# Nanobody design against a bacterial peptidase A2 domain-containing protein

Target sequence: MGHIHQPVRLRAGRATTVRMLVDTGATFSVIPRRLARALGIRPRRSVRVRLADGRRVRLGADVAIIQIDGREAPATLLVGDVDEPILGVEALEALGLVVDPRKRRLTPSRPYAVRLGGYR

Starting nanobody (numbered sequentially along the chain): QVQLQESGGGLVQAGGSLRLSCAASGNVPSIYYMGWYRQAPGKEREFVAGIDFDRPYYADSVKGRFTISRDNAKNTVYLQMNSLKPEDTAVYYCAALSTFDIHPYWGQGTQVTVSS

Folding the sequences together gives this model.
């Protein structure tokens, strides 16, 4: 109910555009191994994560540039066993986006987009 | 906790060059990405360049003109900005991603002004 599938351009060794399921319950974005391979991602570290069923696993992790519309930022991509790519909170924060549940889409985060620098 | 301190901003003529530095302190071993973002008045913050270990990333608007590099011994990232244009005028922010936090760390910013 109310799922958001967001077109996202991912850039690492190679680039591709995919639709990602927005999941505000996920800290990190997760992509399937096939997509990681297509992007030229070779995980340089691992991250311990808690799955929905409570299990803890270690997944390979790399950084890619994530682009949504005119916004782009670095974000962590975990490589895991998912049916579809997942867009997590870390990526949303990096892009300055939040979920608008009424419109069922991503919208700019007011605190992060405009609160830059009191010059002191 | 990670603190980031930018330096190297200033006023420069179009076509000129500047080199920005961002020094990280605190829990530095947890940092796996550092990058530069900029915000011009009335605009949203945008990505400029970043570095993951030794792999650099650039926005299309700066590719070929800007070079990012990292000195791991000093925990410092540099942004060499060449062929500067008035459109590059902005406050430049350093950011870091850490294994312990889901939010990026941000510096306080350094002003770059490119006059025609």
């Amino acid at each position: 109910m109310g799922h958001i599938h967001q077109p996202v351009r991912l850039r690492a060794g190679r680039a591709t555009t995919v639709r990602m399921l927005v999941d505000t319950g996920a800290t990190f974005s997760v992509i399937p191994r096939r997509l990681a391979r297509a992007l030229g991602i070779r995980p340089r570290r691992s991250v311990r994560v808690r799955l929905a069923d409570g299990r803890r696993v270690r997944l390979g992790a790399d950084v890619a540039i994530i682009q949504i519309d005119g916004r782009e930022a670095p974000a962590t991509l975990l490589v895991g066993d998912v049916d579809e790519p997942i867009l997590g909170v870390e990526a949303l924060e990096a892009l300055g986006l939040v979920v608008d549940p009424r419109k069922r889409r991503l919208t700019p985060s007011r605190p992060y987009a405009v609160r830059l620098g009191g010059y002191r | 906790q990670v603190q980031l301190q930018e330096s190297g901003g200033g006023l420069v003529q179009a076509g000129g060059s500047l080199r920005l530095s961002c020094a990280a302190s605190g829990n530095v071993p947890s940092i796996y990405y550092m990058g530069w973002y900029r915000q011009a008045p009335g605009k949203e913050r945008e990505f400029v360049a970043g570095i993951d270990f030794d792999r650099p990333y650039y926005a299309d608007s700066v590719k070929g003109r800007f070079t990012i590099s990292r000195d791991n011994a000093k925990n410092t990232v540099y942004l060499q900005m060449n062929s500067l244009k008035p459109e590059d005028t902005a406050v430049y922010y350093c950011a870091a991603l850490s294994t312990f936090d889901i939010h990026p760390y941000w510096g306080q910013g350094t002003q770059v002004t490119v006059s025609s």

All structures and binding effects described here are computed, not measured.

1. The first mutant is I31→N + F53→W + F100→M. In the binder, F53 (CDR2) rests on target R44, while I31 (CDR1) and F100 (CDR3) have no lasting contact. The predicted effect on affinity is beneficial, and this becomes the current lead. The N31 backbone hydrogen-bonds to target R45, W53 stays on R44, and M100 remains free. As the pose shifts, binder D60 gains a backbone hydrogen bond to target E72 despite their like charges, and binder Y32 leaves target R45, V63 and T76. Tryptophan's broader ring may suit the arginine, but the edits cannot be credited separately.

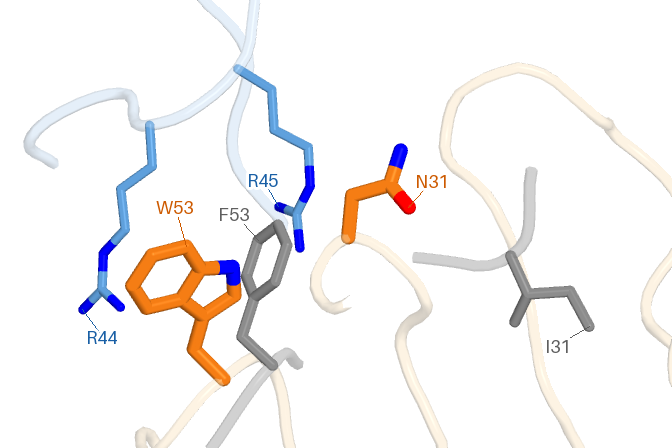
F53→W and I31→N beside target R44 and R45, with old side chains gray, new ones orange and target residues blue. Only one of the repeated predictions is pictured each time, with dashes for its possible hydrogen bonds; the description keeps to bonds found in a majority of the models.

2. In N31→T + D52→E + R55→V, binder N31 is the residue bonded to target R45. In CDR2, D52 forms a salt bridge with R45 and touches target V63, while R55 pairs with target D62. Binding-wise, the mutant is predicted to be severely impaired. No reliable pose emerges. Valine cannot replace R55's salt bridge, which is one plausible cause.

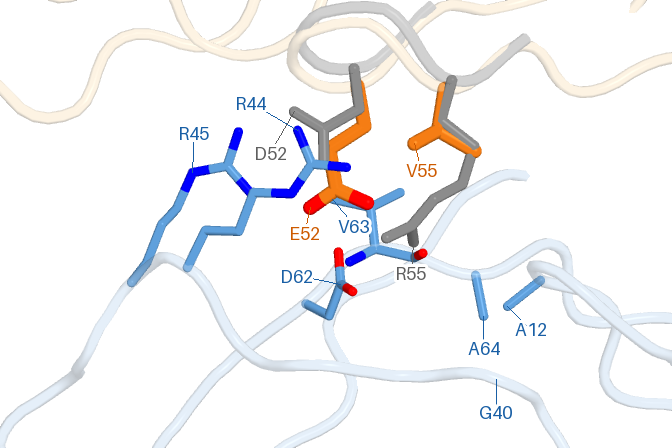
D52→E and R55→V laid onto the earlier pose, near target R44, R45, D62 and V63.

3. W53→N alone replaces the CDR2 ring lying against target R44. As a result, predicted affinity decreases sharply, and the binder finds no convincing placement. Asparagine probably offers too little surface to cover the arginine and cannot stack on its charged group as an aromatic ring can.

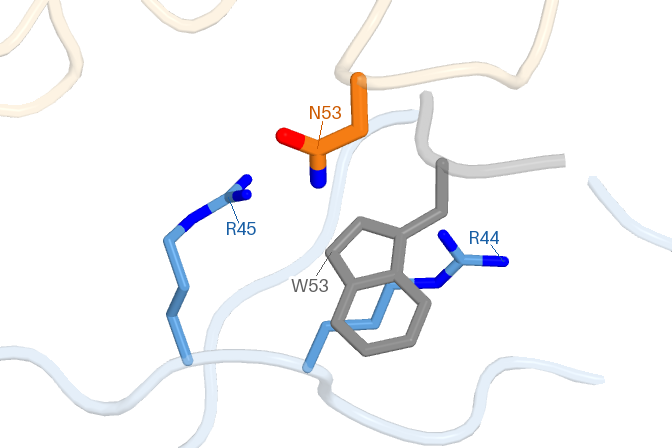
W53→N beside target R44 and R45.

4. D54→G + Y57→I + A59→Y all fall in CDR2. Binder D54 pairs with target R44, and A59 grazes target E72. Binder Y57 lies on target A12 and I65 and hydrogen-bonds to the V63 backbone. By the model's reckoning, this is a far weaker binder than the current lead, with no dependable pose. Losing both the salt bridge and the tyrosine hydroxyl may explain it, though crowding at 59 could contribute.

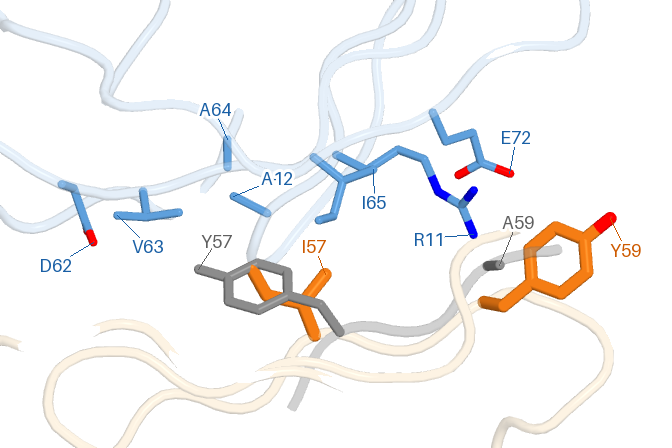
Y57→I and A59→Y near target A12, V63, I65 and E72.

5. R55→W + I102→Q changes the CDR2 arginine, which pairs with target D62 but sits near the like-charged R44, and a CDR3 isoleucine touching target T27. The modelled interaction suffers badly, leaving the binding geometry uncertain. Any relief of repulsion from R44 seems insufficient to offset the lost salt bridge, the more polar residue at 102, or both.

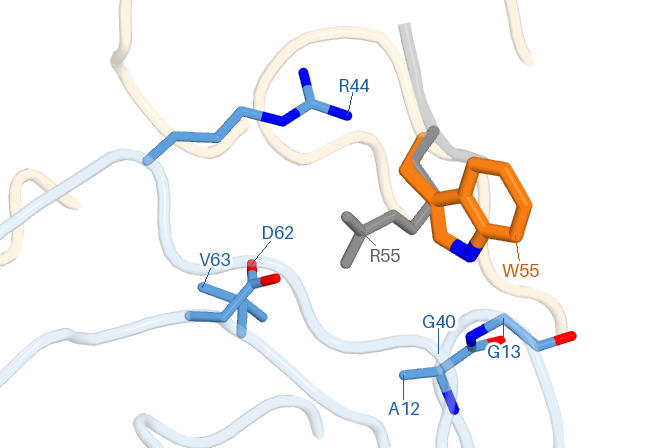
R55→W laid onto the earlier pose, near target R44 and D62.

6. In Y58→N + H103→Y, binder Y58 (CDR2) hydrogen-bonds through its backbone to target R11, and H103 (CDR3) brushes target E93. Little effect on affinity is expected, and the current lead stays. N58 keeps the bond, presumably because a backbone contact needs no particular side chain. Y103 meets target Y119 and binder R55 moves away from target R44, without evident net benefit.

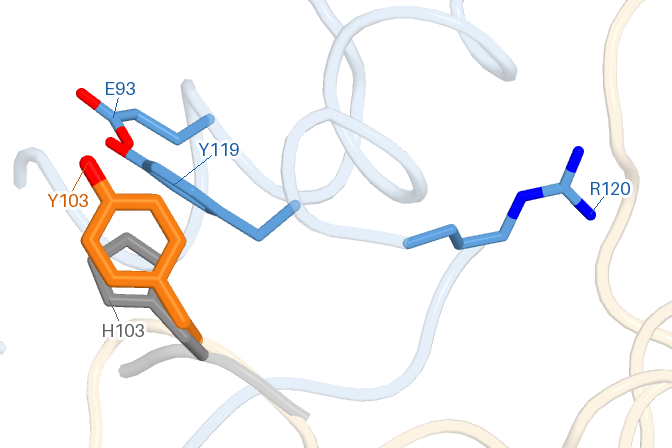
H103→Y near target E93, Y119 and R120.

7. D52→F + Y57→K + Y58→L alters three CDR2 residues, whose contacts include the salt bridge to target R45, the hydrogen bond to the V63 backbone and the bond to R11, respectively. Predicted binding is impaired, and no pose is well supported. Phenylalanine cannot form the salt bridge, and lysine brings charge to a largely nonpolar patch, so these two are the likelier causes.

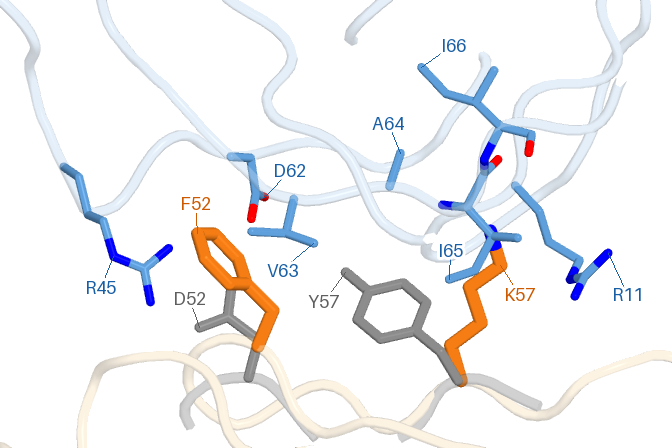
Y57→K and D52→F laid onto the earlier pose, near target R45, V63 and I65.

8. D101→P replaces a CDR3 aspartate that has no persistent target contact. Computed affinity increases, making this the current lead. P101 settles on target F28 and the pose shifts, bringing binder M100 onto target F28, V47 and A61 while binder I102 leaves T27. Removing a charge near target E90 and adding nonpolar surface probably help the loop sit closer.

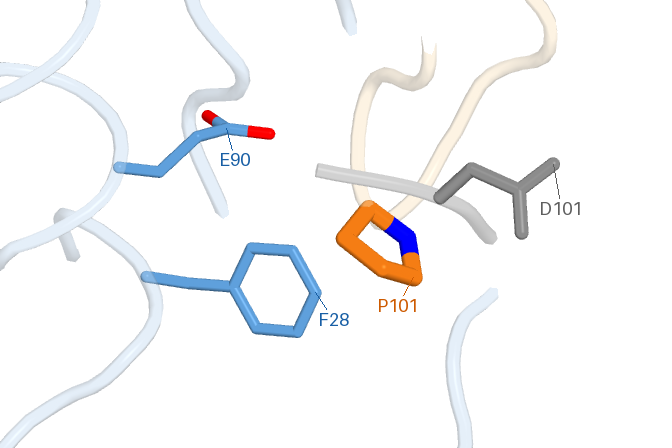
D101→P beside target F28 and E90.

9. N31→W + W53→T edits the CDR1 residue bonded to target R45 and the CDR2 ring on target R44. The model rates this a much weaker binder than the current lead and cannot place it with confidence. That fits a need for an aromatic residue at 53, as mutant 3 suggests, although bulk at 31 may also hurt.

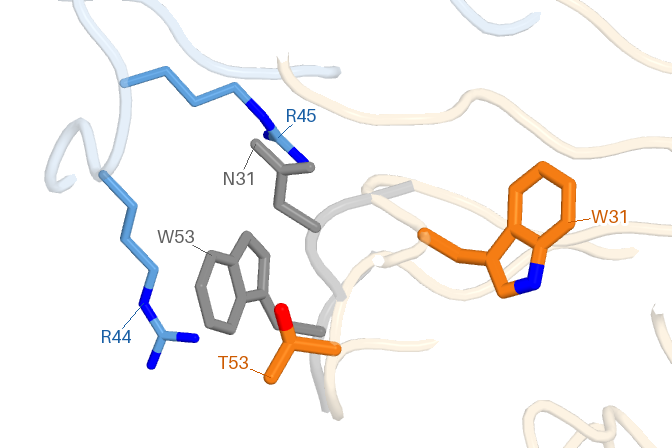
W53→T and N31→W laid onto the earlier pose, beside target R44 and R45.

10. P101→F replaces the CDR3 proline resting on target F28. The predicted interaction benefits, and the mutant becomes the current lead. In a shifted pose, F101 lies against target V63, P74, A75 and the helix residue E90, to which its backbone also hydrogen-bonds. Binder Y57 gains packing on V63, while binder M100 loses V47 and A61 and framework F47 loses E72. Filling this mostly nonpolar site probably outweighs those losses.

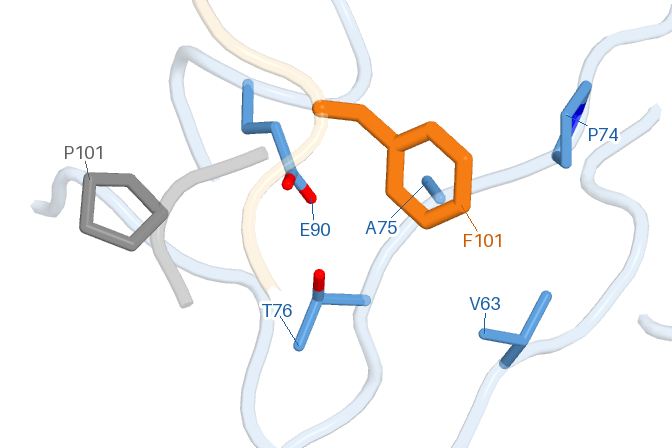
P101→F, with the old binder laid onto the new pose, among target V63, P74, A75, T76 and E90.

11. M100→Y + I102→H changes the CDR3 residues touching target F28 and E90, respectively. The expected effect on affinity is strongly detrimental, and no credible pose remains. These larger, more polar rings may fit poorly where aliphatic side chains sat, but neither edit is tested alone.

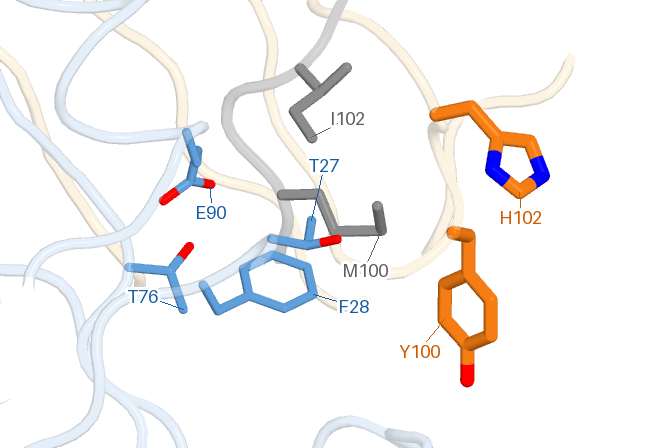
I102→H and M100→Y laid onto the earlier pose, near target T27, F28, T76 and E90.

12. Y57→L + F101→M replaces the CDR2 tyrosine bonded to the target V63 backbone and the CDR3 ring against target V63, P74, A75 and E90. Binding-wise, the mutant is predicted to be impaired. The pose moves, and L57 touches target A64 and I65 but cannot make the hydrogen bond. M101 only skims F28, and binder D52 loses contact with V63. Both edits give up contacts, so either could be responsible.

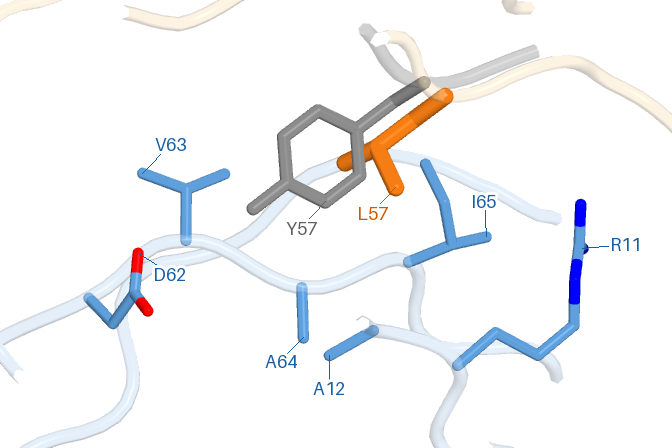
Y57→L near target V63, A64 and I65.

13. In Y33→I + D52→E + T99→L, binder Y33 (CDR1) lies on target P74, D52 pairs with target R45 and touches V63, and T99 (CDR3) rests on R45. With these edits, predicted affinity decreases. I33 and L99 both reach V63, the L99 backbone bonds to target T76, and E52 keeps the salt bridge but leaves V63. However, binder D54 loses its bridge to R44 and Y57 its bond to the V63 backbone. The longer side chain at 52 may displace CDR2, costing more than the new packing returns.

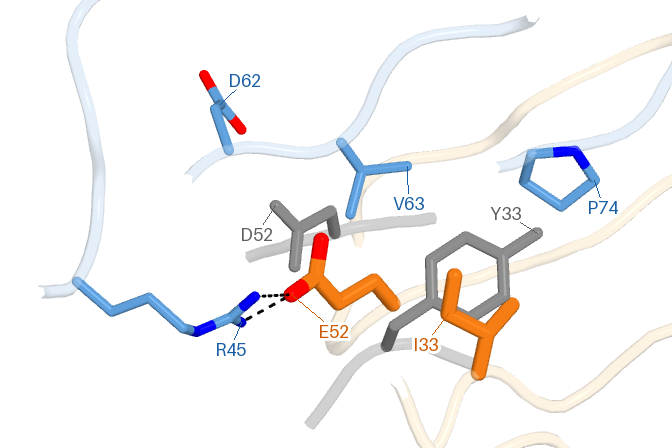
D52→E and Y33→I near target R45, D62, V63 and P74.

14. Y33→L + F101→P replaces the CDR1 tyrosine on target P74 and the CDR3 phenylalanine on target V63, P74, A75 and E90. By the model's reckoning, this is a stronger binder than the current lead, and it takes over. L33 sits on V63, and P101 on F28 and E90. The pose shifts so that binder W53 also covers target R45 and M100 regains V47 and A61, while D52 leaves V63. This mutant differs from mutant 8 only by Y33→L, so leucine helps when proline is at 101, perhaps because its smaller size lets the loops seat better.

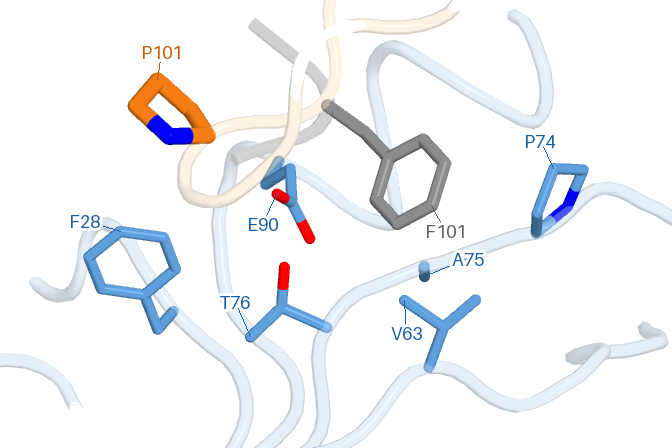
F101→P near target F28, V63, P74, A75 and E90.

15. A59→N enlarges a CDR2 residue lying against target E72. The modelled interaction is essentially unaffected, and the current lead is kept. N59 makes only glancing contact with target R11 and E72, so its amide apparently finds no useful partner.

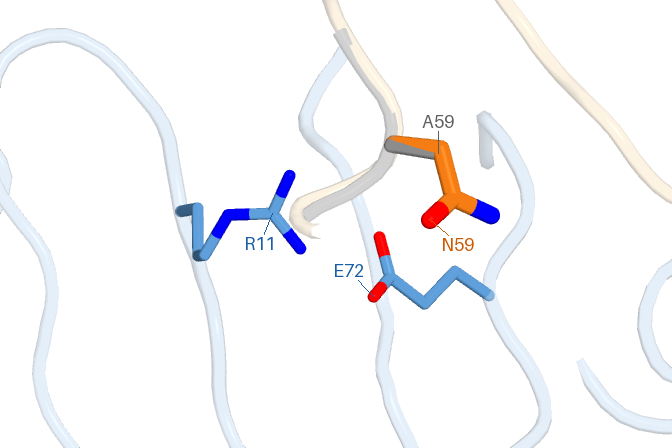
A59→N beside target R11 and E72.

16. In N31→Y + W53→I + R55→G, binder N31 bonds to target R45, W53 covers R44 and R45, and R55 touches R44 and pairs with D62. The predicted effect on affinity is severely detrimental, with no trustworthy pose. Losing the ring and the salt bridge together is a likely reason, though the individual costs are unknown.

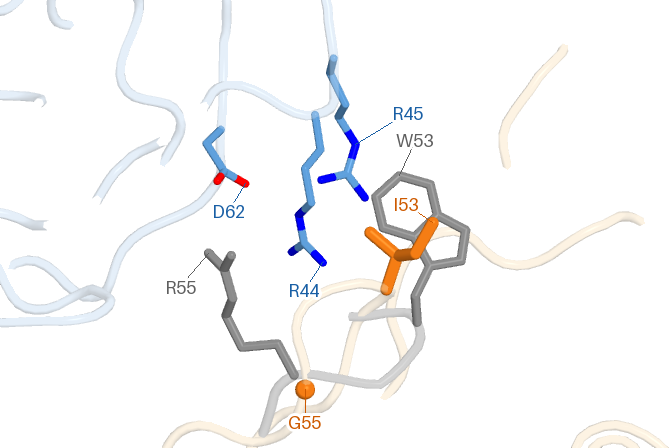
R55→G and W53→I laid onto the earlier pose, near target R44, R45 and D62.

The best design overall is mutant 14, which carries I31→N + Y33→L + F53→W + F100→M + D101→P. It is predicted to bind far better than the starting nanobody, with a confidently modelled interface.

Final sequence: QVQLQESGGGLVQAGGSLRLSCAASGNVPSNYLMGWYRQAPGKEREFVAGIDWDRPYYADSVKGRFTISRDNAKNTVYLQMNSLKPEDTAVYYCAALSTMPIHPYWGQGTQVTVSS

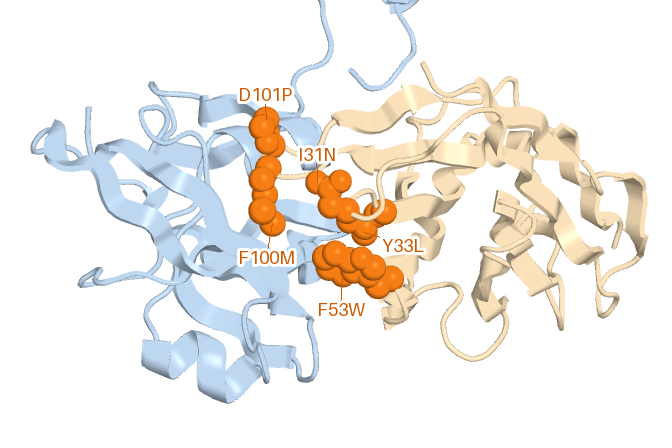
The final complex, with the target pale blue, the binder pale orange and side chains that differ from the start as orange spheres.

Against this target, the predictions favor a CDR2 that matches the charged strand residues: an aromatic at binder 53 over target R44 and R45, aspartates at 52 and 54 to pair with those arginines, and arginine at 55 for target D62. They also favor keeping binder Y57, whose ring covers target V63 to I65 while its hydroxyl reaches the backbone. Binder N31 adds a backbone bond to R45. In the framework, untested here, E44 pairs with target R71, D60 with R9 and R11, and F47 lies on I65, A73 and P74.

Around target F28, V63 and P74, the predictions favor nonpolar side chains: leucine at binder 33, methionine at 100, proline at 101 and isoleucine at 102. In the final pose, I102 fills the site by P74, A75 and E90 that F101 holds in mutant 10. With tyrosine at 33, phenylalanine is preferred to proline at 101, so these positions are best judged together.

Binder positions 58, 59 and 103 tolerate some change without predicted gain. The clearest things to avoid are a small polar residue at 53 and aspartate at 101. Every mutant that replaces D52, D54, R55, Y57 or I102 also has weaker predicted binding, though always alongside other edits.